# A helical minibinder against a MerR family regulator

The target is a transcriptional regulator of the MerR family from Lactobacillaceae, and the sequence used here may be just one domain of it.

Target sequence: MKRIKAIAAELNISADTIRYYEKIGALPAIPRDKNGIRYFDQQTIQWIIFVKNLKDAGVALSAIAEYVELAEDGDNTIPDRKNILINQRAKTVAKIKSLQKTLDVIDKKIENYDLISRDLR

The site spans both helices and loops. The target's helices contribute Lys5, Asp16, Thr17, Arg19, Tyr20, Lys23, Ile24, Lys55 and Leu61, and its loops contribute Arg3, Ser14, Arg32, Asn35, Ile37 and Arg38. The binder is a 69-residue miniprotein with two helices, and at the outset it has no reliable predicted position on the target.

Starting binder: SLSQEESNRLFRRLKAISKELGDREDAAEARLAREGPGSPEGRRARAEIDALDEELEALALIIHALFHQ

Computed backbone of the complex, before any changes:
């Protein structure tokens, strides 16, 4: 049975971050064994991966928490959940464009240093 | 109002405390598994786990408020 420390290491996320996500509702409540100790079944692991991926993509944790709350309310909230994801998709597209501009600046700096290095030889 | 250097030192200190408390919780969980929840030693381990879990939750909120927004 895997514990929070092992899961944190496997997913490259700190244990304090997993605790924080659970506390603010960005994860469903993590199941507890007969001794009251958190255990991480496959569904819980998939939720942590989902939250980590969305947060890494720039999705606000409050939006993720709203999604989780709606998911717990049942199938009648599917349109609202879809709208949350559509809005976050738009924000992700904007971030991709911004990162491409940054990469272009870096690439030009690298190219310029390559030219300078050749001229010095 | 903290400098970047002071902020980095504070972050490292808080993460170190979190690791220490997590290691203590792991040890208490091992004692609970070994001694059983019905034994006096198991009940003490259970109480320690509960206290450490509350401290670790509070520490996670502090770290996020200061460094992760």

Every structure and every effect on binding described here is computed, and none is measured. Each mutant is compared with the template, the best design up to that point, and its mutations are carried forward only if it becomes the new template.

## Helix 1 and the far end of helix 2

The first mutant, K15I, ranks lower than the starting design. It replaces a positive charge in binder helix 1 with a branched hydrocarbon. Neither version docks convincingly, so no contact can explain the difference, and Lys15 stays.

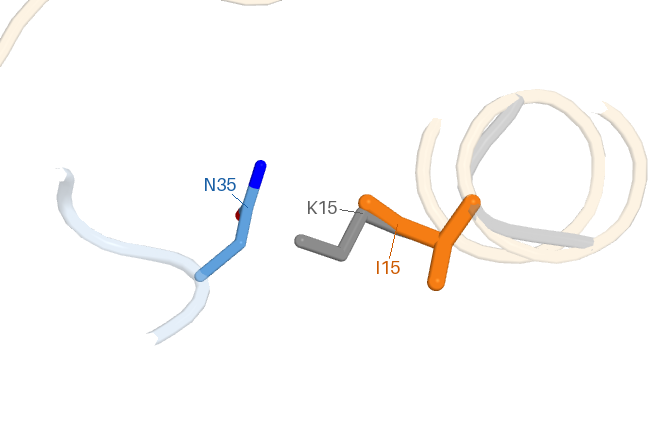
K15I near target Asn35, with the old binder laid onto the new pose, the old side chain in gray, the new one in orange and target residues in blue. Here and below, any dashes link polar atoms that lie close in one sampled model; a bond that most other predictions lack is treated as absent in the text.

With E25K, a charge reversal in the same helix, computed binding goes down. The placement is again uncertain before and after. A lysine may be unwelcome near so basic a site, but that is only a guess from composition.

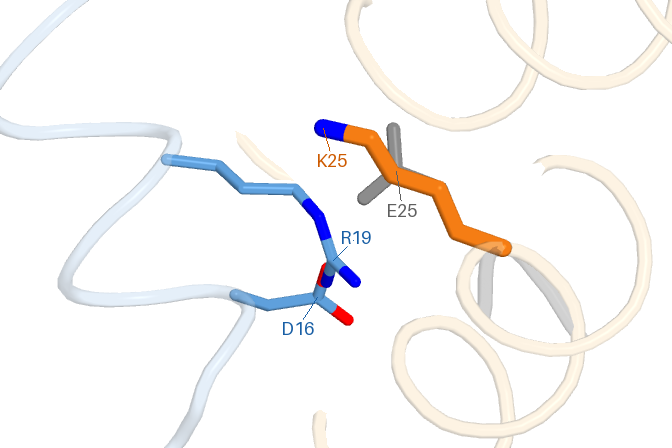
E25K with target Asp16 and Arg19, the old binder laid onto the new pose.

H64L, late in helix 2, also ranks lower. Leucine lacks histidine's ring and hydrogen-bonding nitrogens, though without a trustworthy pose for either design the cause remains open.

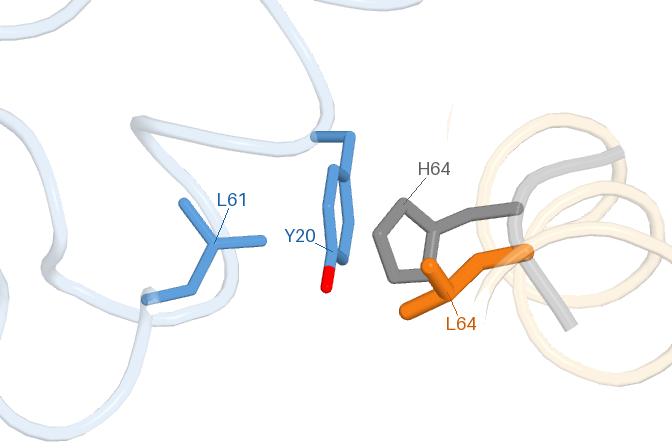
H64L with target Tyr20 and Leu61.

L61M, one turn earlier in helix 2, improves the modelled interface. The binder now takes up a defined position, with its Met61 lying against target Tyr20, Lys23 and Ile24. Methionine is longer and more flexible than leucine, which plausibly lets it fit a patch formed by an aromatic ring, a lysine stem and a branched aliphatic side chain. This mutant becomes the template.

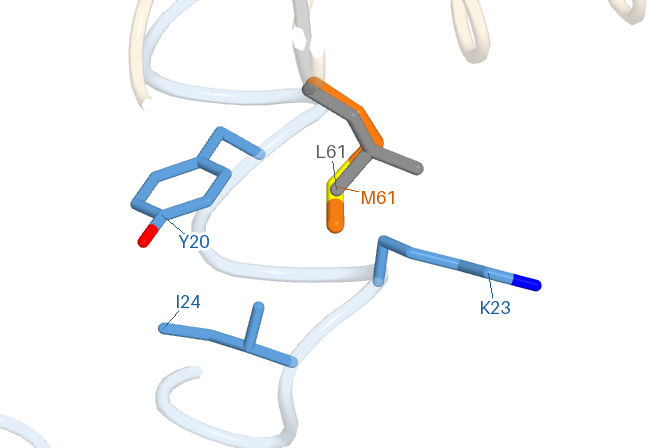
L61M with target Tyr20, Lys23 and Ile24.

## Around the target's arginines and Asn35 loop

Combining P37R, D53Q and L56F sends computed binding sharply down. In the template, binder Pro37, in the loop between the helices, only grazes target Asn35. Binder Asp53 forms salt bridges with target Arg19, Arg32 and Arg38, and binder Leu56 rests on Arg19. The mutant has no dependable pose. Neutralizing an acid among arginines is a likely cause, but the bulkier phenylalanine or the added positive charge could contribute.

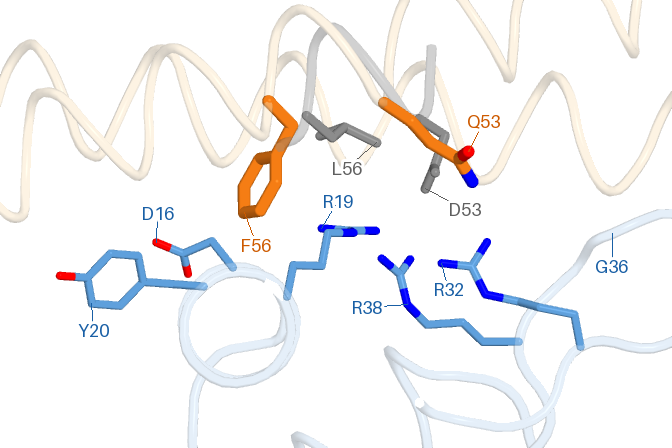
D53Q and L56F with target residues including Arg19, Tyr20, Arg32 and Arg38.

The mutant carrying K15D, R46Y and L56A ranks far lower too, and cannot be placed with confidence. Binder Lys15 pairs with target Asp16 in the template, so an aspartate there would turn attraction into repulsion. Binder Arg46 donates a hydrogen bond to the backbone of target Asn35, which a rigid tyrosine may not reproduce, and alanine at 56 offers little surface to target Arg19. The damage cannot be divided among them.

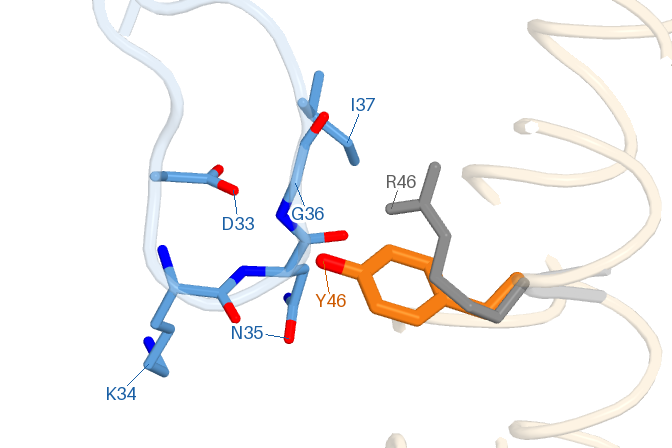
R46Y beside target Asp33 through Ile37, the mutant laid onto the earlier design's pose.

With D26H, R46S and D53S together, the modelled interface deteriorates severely and the pose is no longer defined. Binder Asp26 had a salt bridge with target Lys5, Arg46 reached the target's Asn35 backbone, and Asp53 engaged the arginine cluster. Serine is probably too short for the role at 46 and has no charge for the role at 53, although neither change is tested alone.

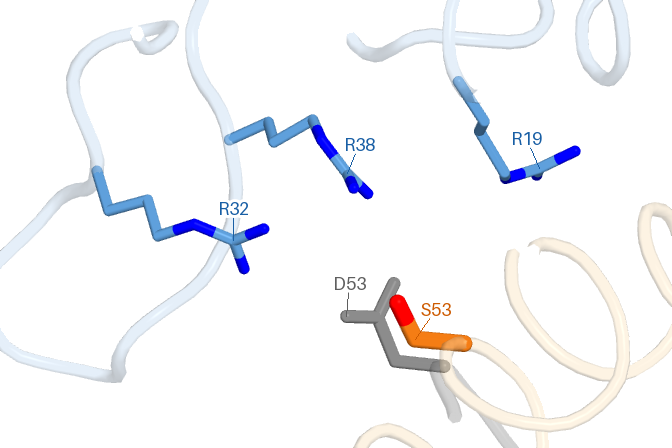
D53S with target Arg19, Arg32 and Arg38.

E29P, in helix 1, raises computed binding. Binder Glu29 lay against target Ile37, whereas the proline only brushes Asn35 and Ile37. The larger changes occur elsewhere: binder Glu25 and Ile49 now pack against Ile37, and Arg46 gains a hydrogen bond to the backbone of target Lys34. Meanwhile, binder Glu25 and Asp53 lose their salt bridges to target Arg19, and binder Asp26 loses its link to Lys5.

Proline usually disturbs a helix, so the gain may reflect a repositioning toward the target's loop, or the removal of a charge beside a nonpolar residue. Pro29 enters the template.

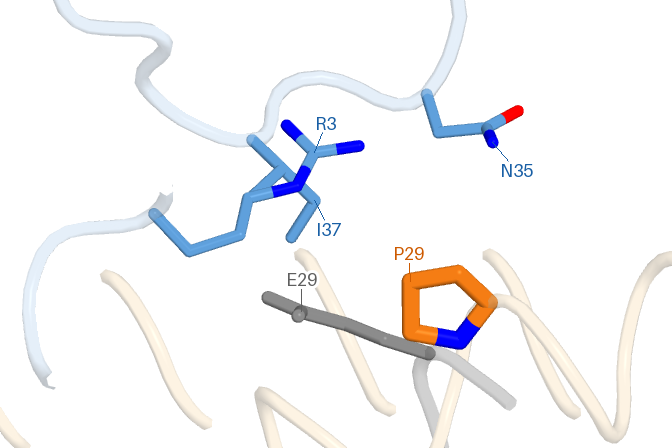
E29P with target Arg3, Asn35 and Ile37.

## Helix 2 along target Arg19, Tyr20 and Lys23

H64Y makes computed binding fall steeply. Binder His64 sits against target Tyr20 in the template, while the tyrosine mutant finds no settled position. Since leucine also ranked lower here, neither hydrophobicity nor aromaticity seems sufficient. Histidine's compact, polar ring may be what suits this spot.

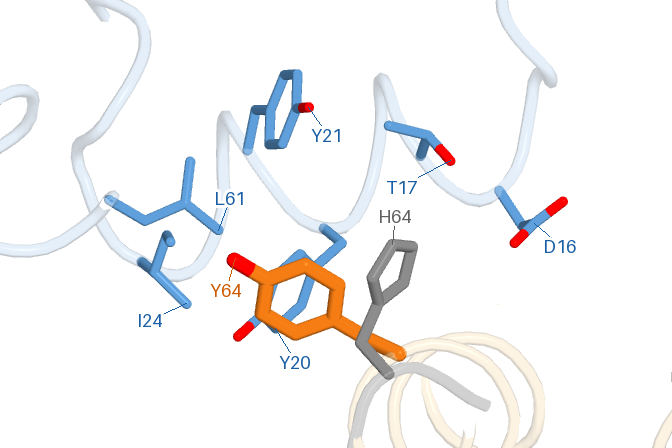
H64Y with target residues including Asp16, Thr17 and Tyr20, the mutant laid onto the earlier design's pose.

L56T ranks far lower, and the predicted docking becomes unreliable. This single mutation isolates the position where binder Leu56 lies against target Arg19. An arginine has a hydrocarbon stem that leucine can cover, and threonine is shorter, more polar and less suited to a helix. The earlier mutants with phenylalanine or alanine here are consistent with a need for leucine's particular shape.

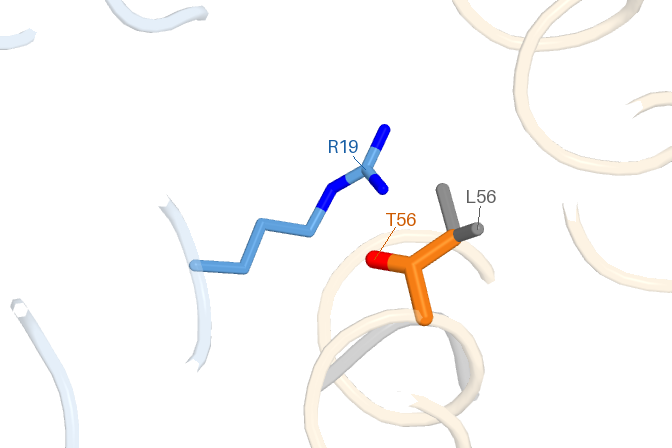
L56T with target Arg19.

The modelled interface deteriorates badly with D53K, L56I and E57P, leaving no credible pose. Lysine at 53 would face target Arg32 and Arg38, with which the aspartate formed salt bridges. Isoleucine at 56 changes the shape presented to target Arg19. Proline at 57 removes the glutamate that packed and paired with target Lys23, and may kink helix 2. Any of these could be responsible.

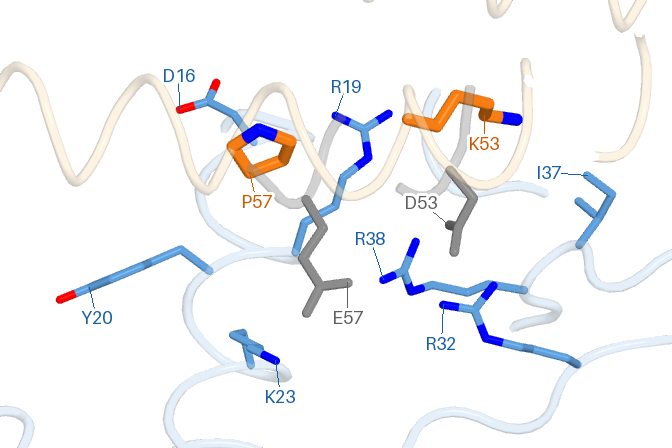
E57P and D53K with target residues including Arg19, Lys23, Arg32 and Arg38, the mutant laid onto the earlier design's pose.

E57I ranks higher and becomes the template. The isoleucine still packs against target Lys23 but gives up the glutamate's salt bridge, and binder Lys15 loses a hydrogen bond to target Ser14. These contacts do not explain the gain. They do indicate that a charge at 57 is dispensable in this setting.

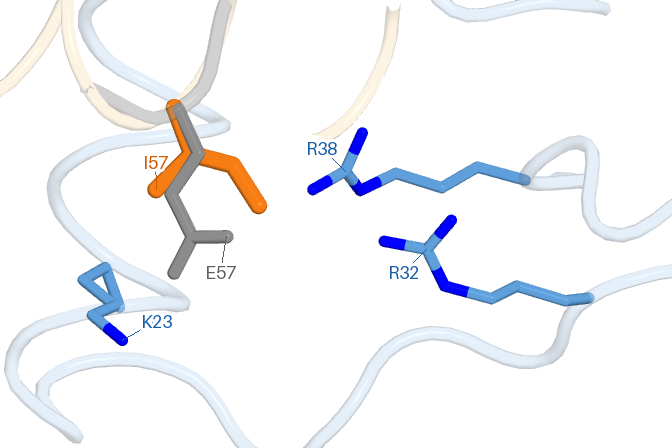
E57I with target Lys23, Arg32 and Arg38.

Computed binding goes up again with D26H, P29M and I57D. Binder Asp26 was by now only skimming target Arg3 and Lys5, and the histidine settles against Lys5. Met29 packs on target Arg3 and Ile37, which the proline scarcely reached. Asp57 keeps the packing against target Lys23 and adds salt bridges to Arg19, Lys23 and Arg38, so the shorter acid appears better placed than the original glutamate.

Elsewhere, binder Asp53 regains its salt bridge to target Arg19 and adds a backbone hydrogen bond with it. Binder Lys15 recovers its bond to target Ser14, and binder Lys19 no longer lies close to the like-charged target Lys5. Against this, binder Glu25 leaves Ile37 and Arg46 releases the Lys34 backbone. All three mutations are kept, and none can be credited separately. D26H also appeared in a much poorer mutant, which suggests that its companions there did the harm.

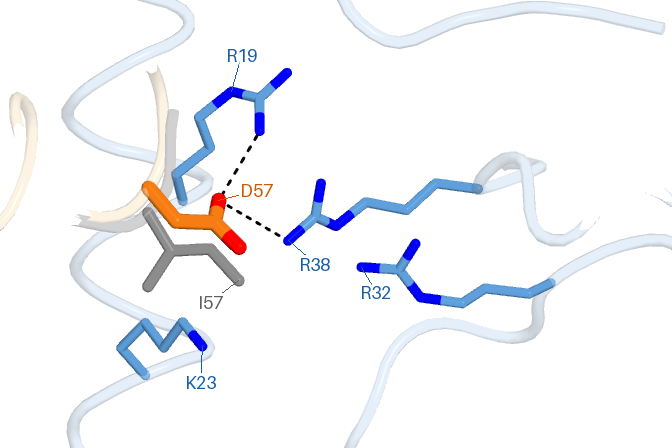
I57D with target Arg19, Lys23, Arg32 and Arg38.

The combination of D23E, A60I and H68D ranks far lower and loses its defined pose. Binder Asp23 forms a salt bridge with target Lys5, and glutamate keeps the charge but alters the reach. Binder Ala60 lies against target Asp16, where isoleucine may be too bulky. His68, in the binder's tail, has no lasting contact. Crowding at 60 is a reasonable but unproven explanation.

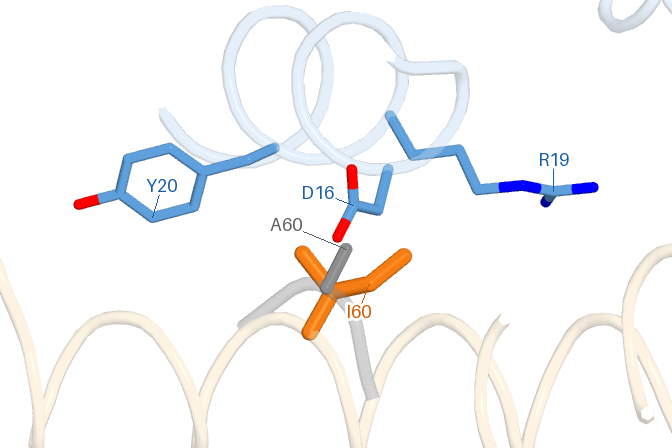
A60I with target Asp16, Arg19 and Tyr20.

## The rim and the outer surface

With A30D, A33E and R46K, the modelled interface improves, and all three pass into the template. Positions 30 and 33 in helix 1 make no persistent contact with the target before or after. At 46, where arginine was now only packing against target Asn35, lysine both packs and donates a hydrogen bond to its backbone. That bond could account for the gain, but so could the extra negative charge near a basic target.

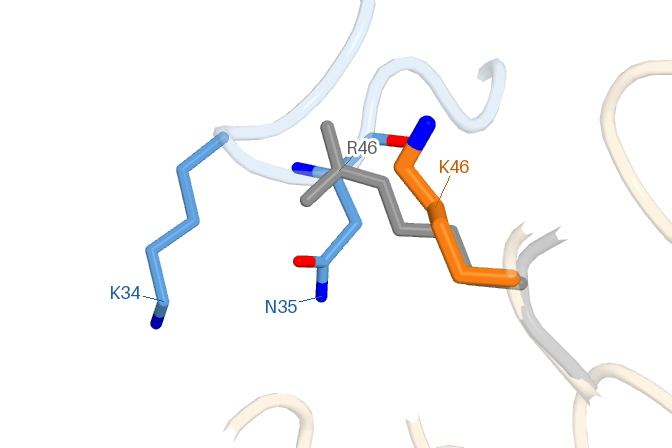
R46K with target Lys34 and Asn35.

S18D leaves computed binding about the same. Binder Ser18, in helix 1, only just reaches target Asp16. The aspartate puts a like charge near it, and binder Lys15 stops packing against that residue. These apparent drawbacks cost little, perhaps because the position is peripheral. The template keeps its serine.

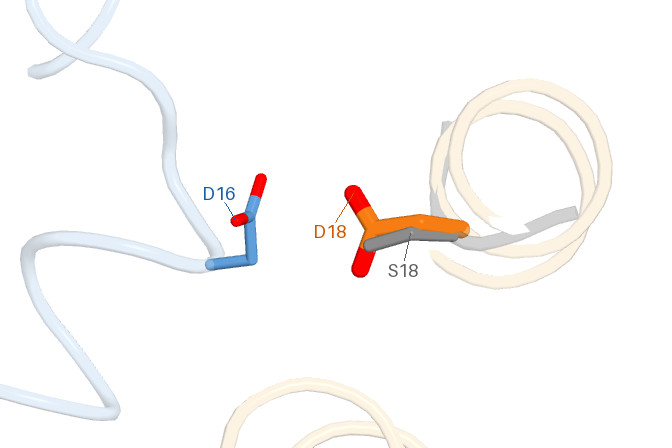
S18D with target Asp16.

The mutant with S1G, E54A and E55I ranks about level with the template and is not adopted. Neither the binder's first residue nor helix 2 positions 54 and 55 engage the target steadily in either design. Binder Ala60 gains packing against target Tyr20, to no evident benefit.

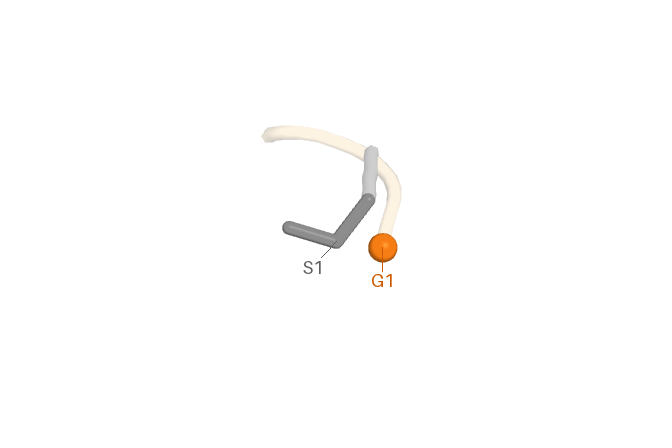
S1G, with no target residue close enough to draw.

## Helix 2 and its charged neighbors

E25H, K46T and D57W together bring a large drop in computed binding, with no secure pose. They remove binder Glu25's salt bridge to target Arg19, Lys46's hold on the Asn35 backbone, and the Asp57 carboxylate that paired with Arg19, Lys23 and Arg38. Because isoleucine was accepted at 57, any harm from tryptophan may owe as much to bulk as to lost charge. The individual effects are unresolved.

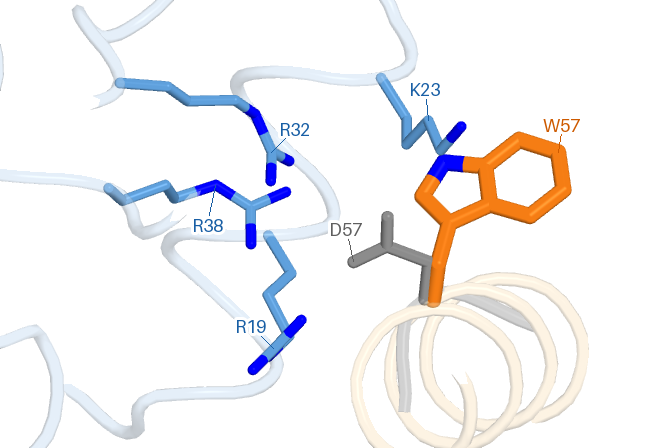
D57W with target Arg19, Lys23, Arg32 and Arg38, the mutant laid onto the earlier design's pose.

E54A alone leaves the modelled interface essentially unchanged, and the template stands. Neither glutamate nor alanine makes a steady target contact here. Although position 54 is next to Asp53 in sequence, the turn of the helix presumably points it away from the arginines.

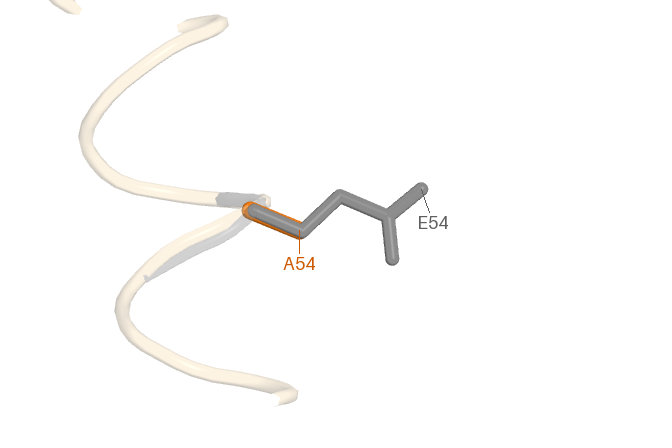
E54A, with no target residue near enough to be shown.

## The complete interface

The best design is the template established by A30D, A33E and R46K. Relative to the start, it carries D26H, E29M, A30D, A33E, R46K, E57D and L61M. It ranks far higher and has a confidently predicted interface, although whether it really binds is unknown.

Final binder: SLSQEESNRLFRRLKAISKELGDREHAAMDRLEREGPGSPEGRRAKAEIDALDEELDALAMIIHALFHQ

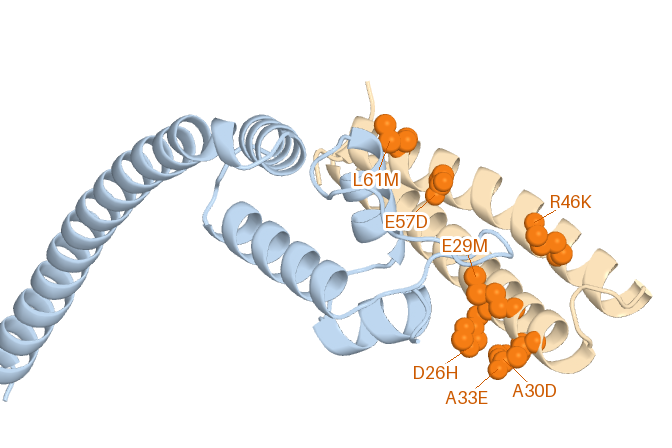
The final complex, with the target in pale blue, the binder in pale orange and side chains that differ from the start as orange spheres.

The predictions favor a binder whose second helix presents short acids to the target's basic cluster: Asp53 toward Arg19, Arg32 and Arg38, and Asp57 toward Arg19, Lys23 and Arg38. Every mutant that replaces Asp53 ranks far lower, though always with other mutations present, whereas position 57 also accepts isoleucine.

Single mutations give the clearest support for the side chains beside these acids. The favored choices are leucine at 56 against target Arg19, methionine at 61 against Tyr20, Lys23 and Ile24, and histidine at 64, which in the final model packs on Thr17 and Tyr20 and hydrogen bonds to Asp16 and Thr17. Binder Ala60 and Ile63 lie against target Asp16.

Around this core, the modelled interface uses complementary charges, with binder Lys15 at target Asp16, Asp23 at Lys5 and Glu25 at Arg19. Binder His26 rests on target Lys5, Met29 and Ile49 cover Ile37, and Leu32 meets Asn35, where a long hydrogen-bond donor such as Lys46 reaches the backbone.

The predictions argue against replacing Leu56 or His64, or the charges at 15 and 25. Less certainly, they disfavor a neutral or positive residue at 53, a short side chain at 46, proline or tryptophan at 57, and added bulk at 60. Positions 1, 54 and 55 appear to tolerate change, with no predicted gain from the substitutions tried.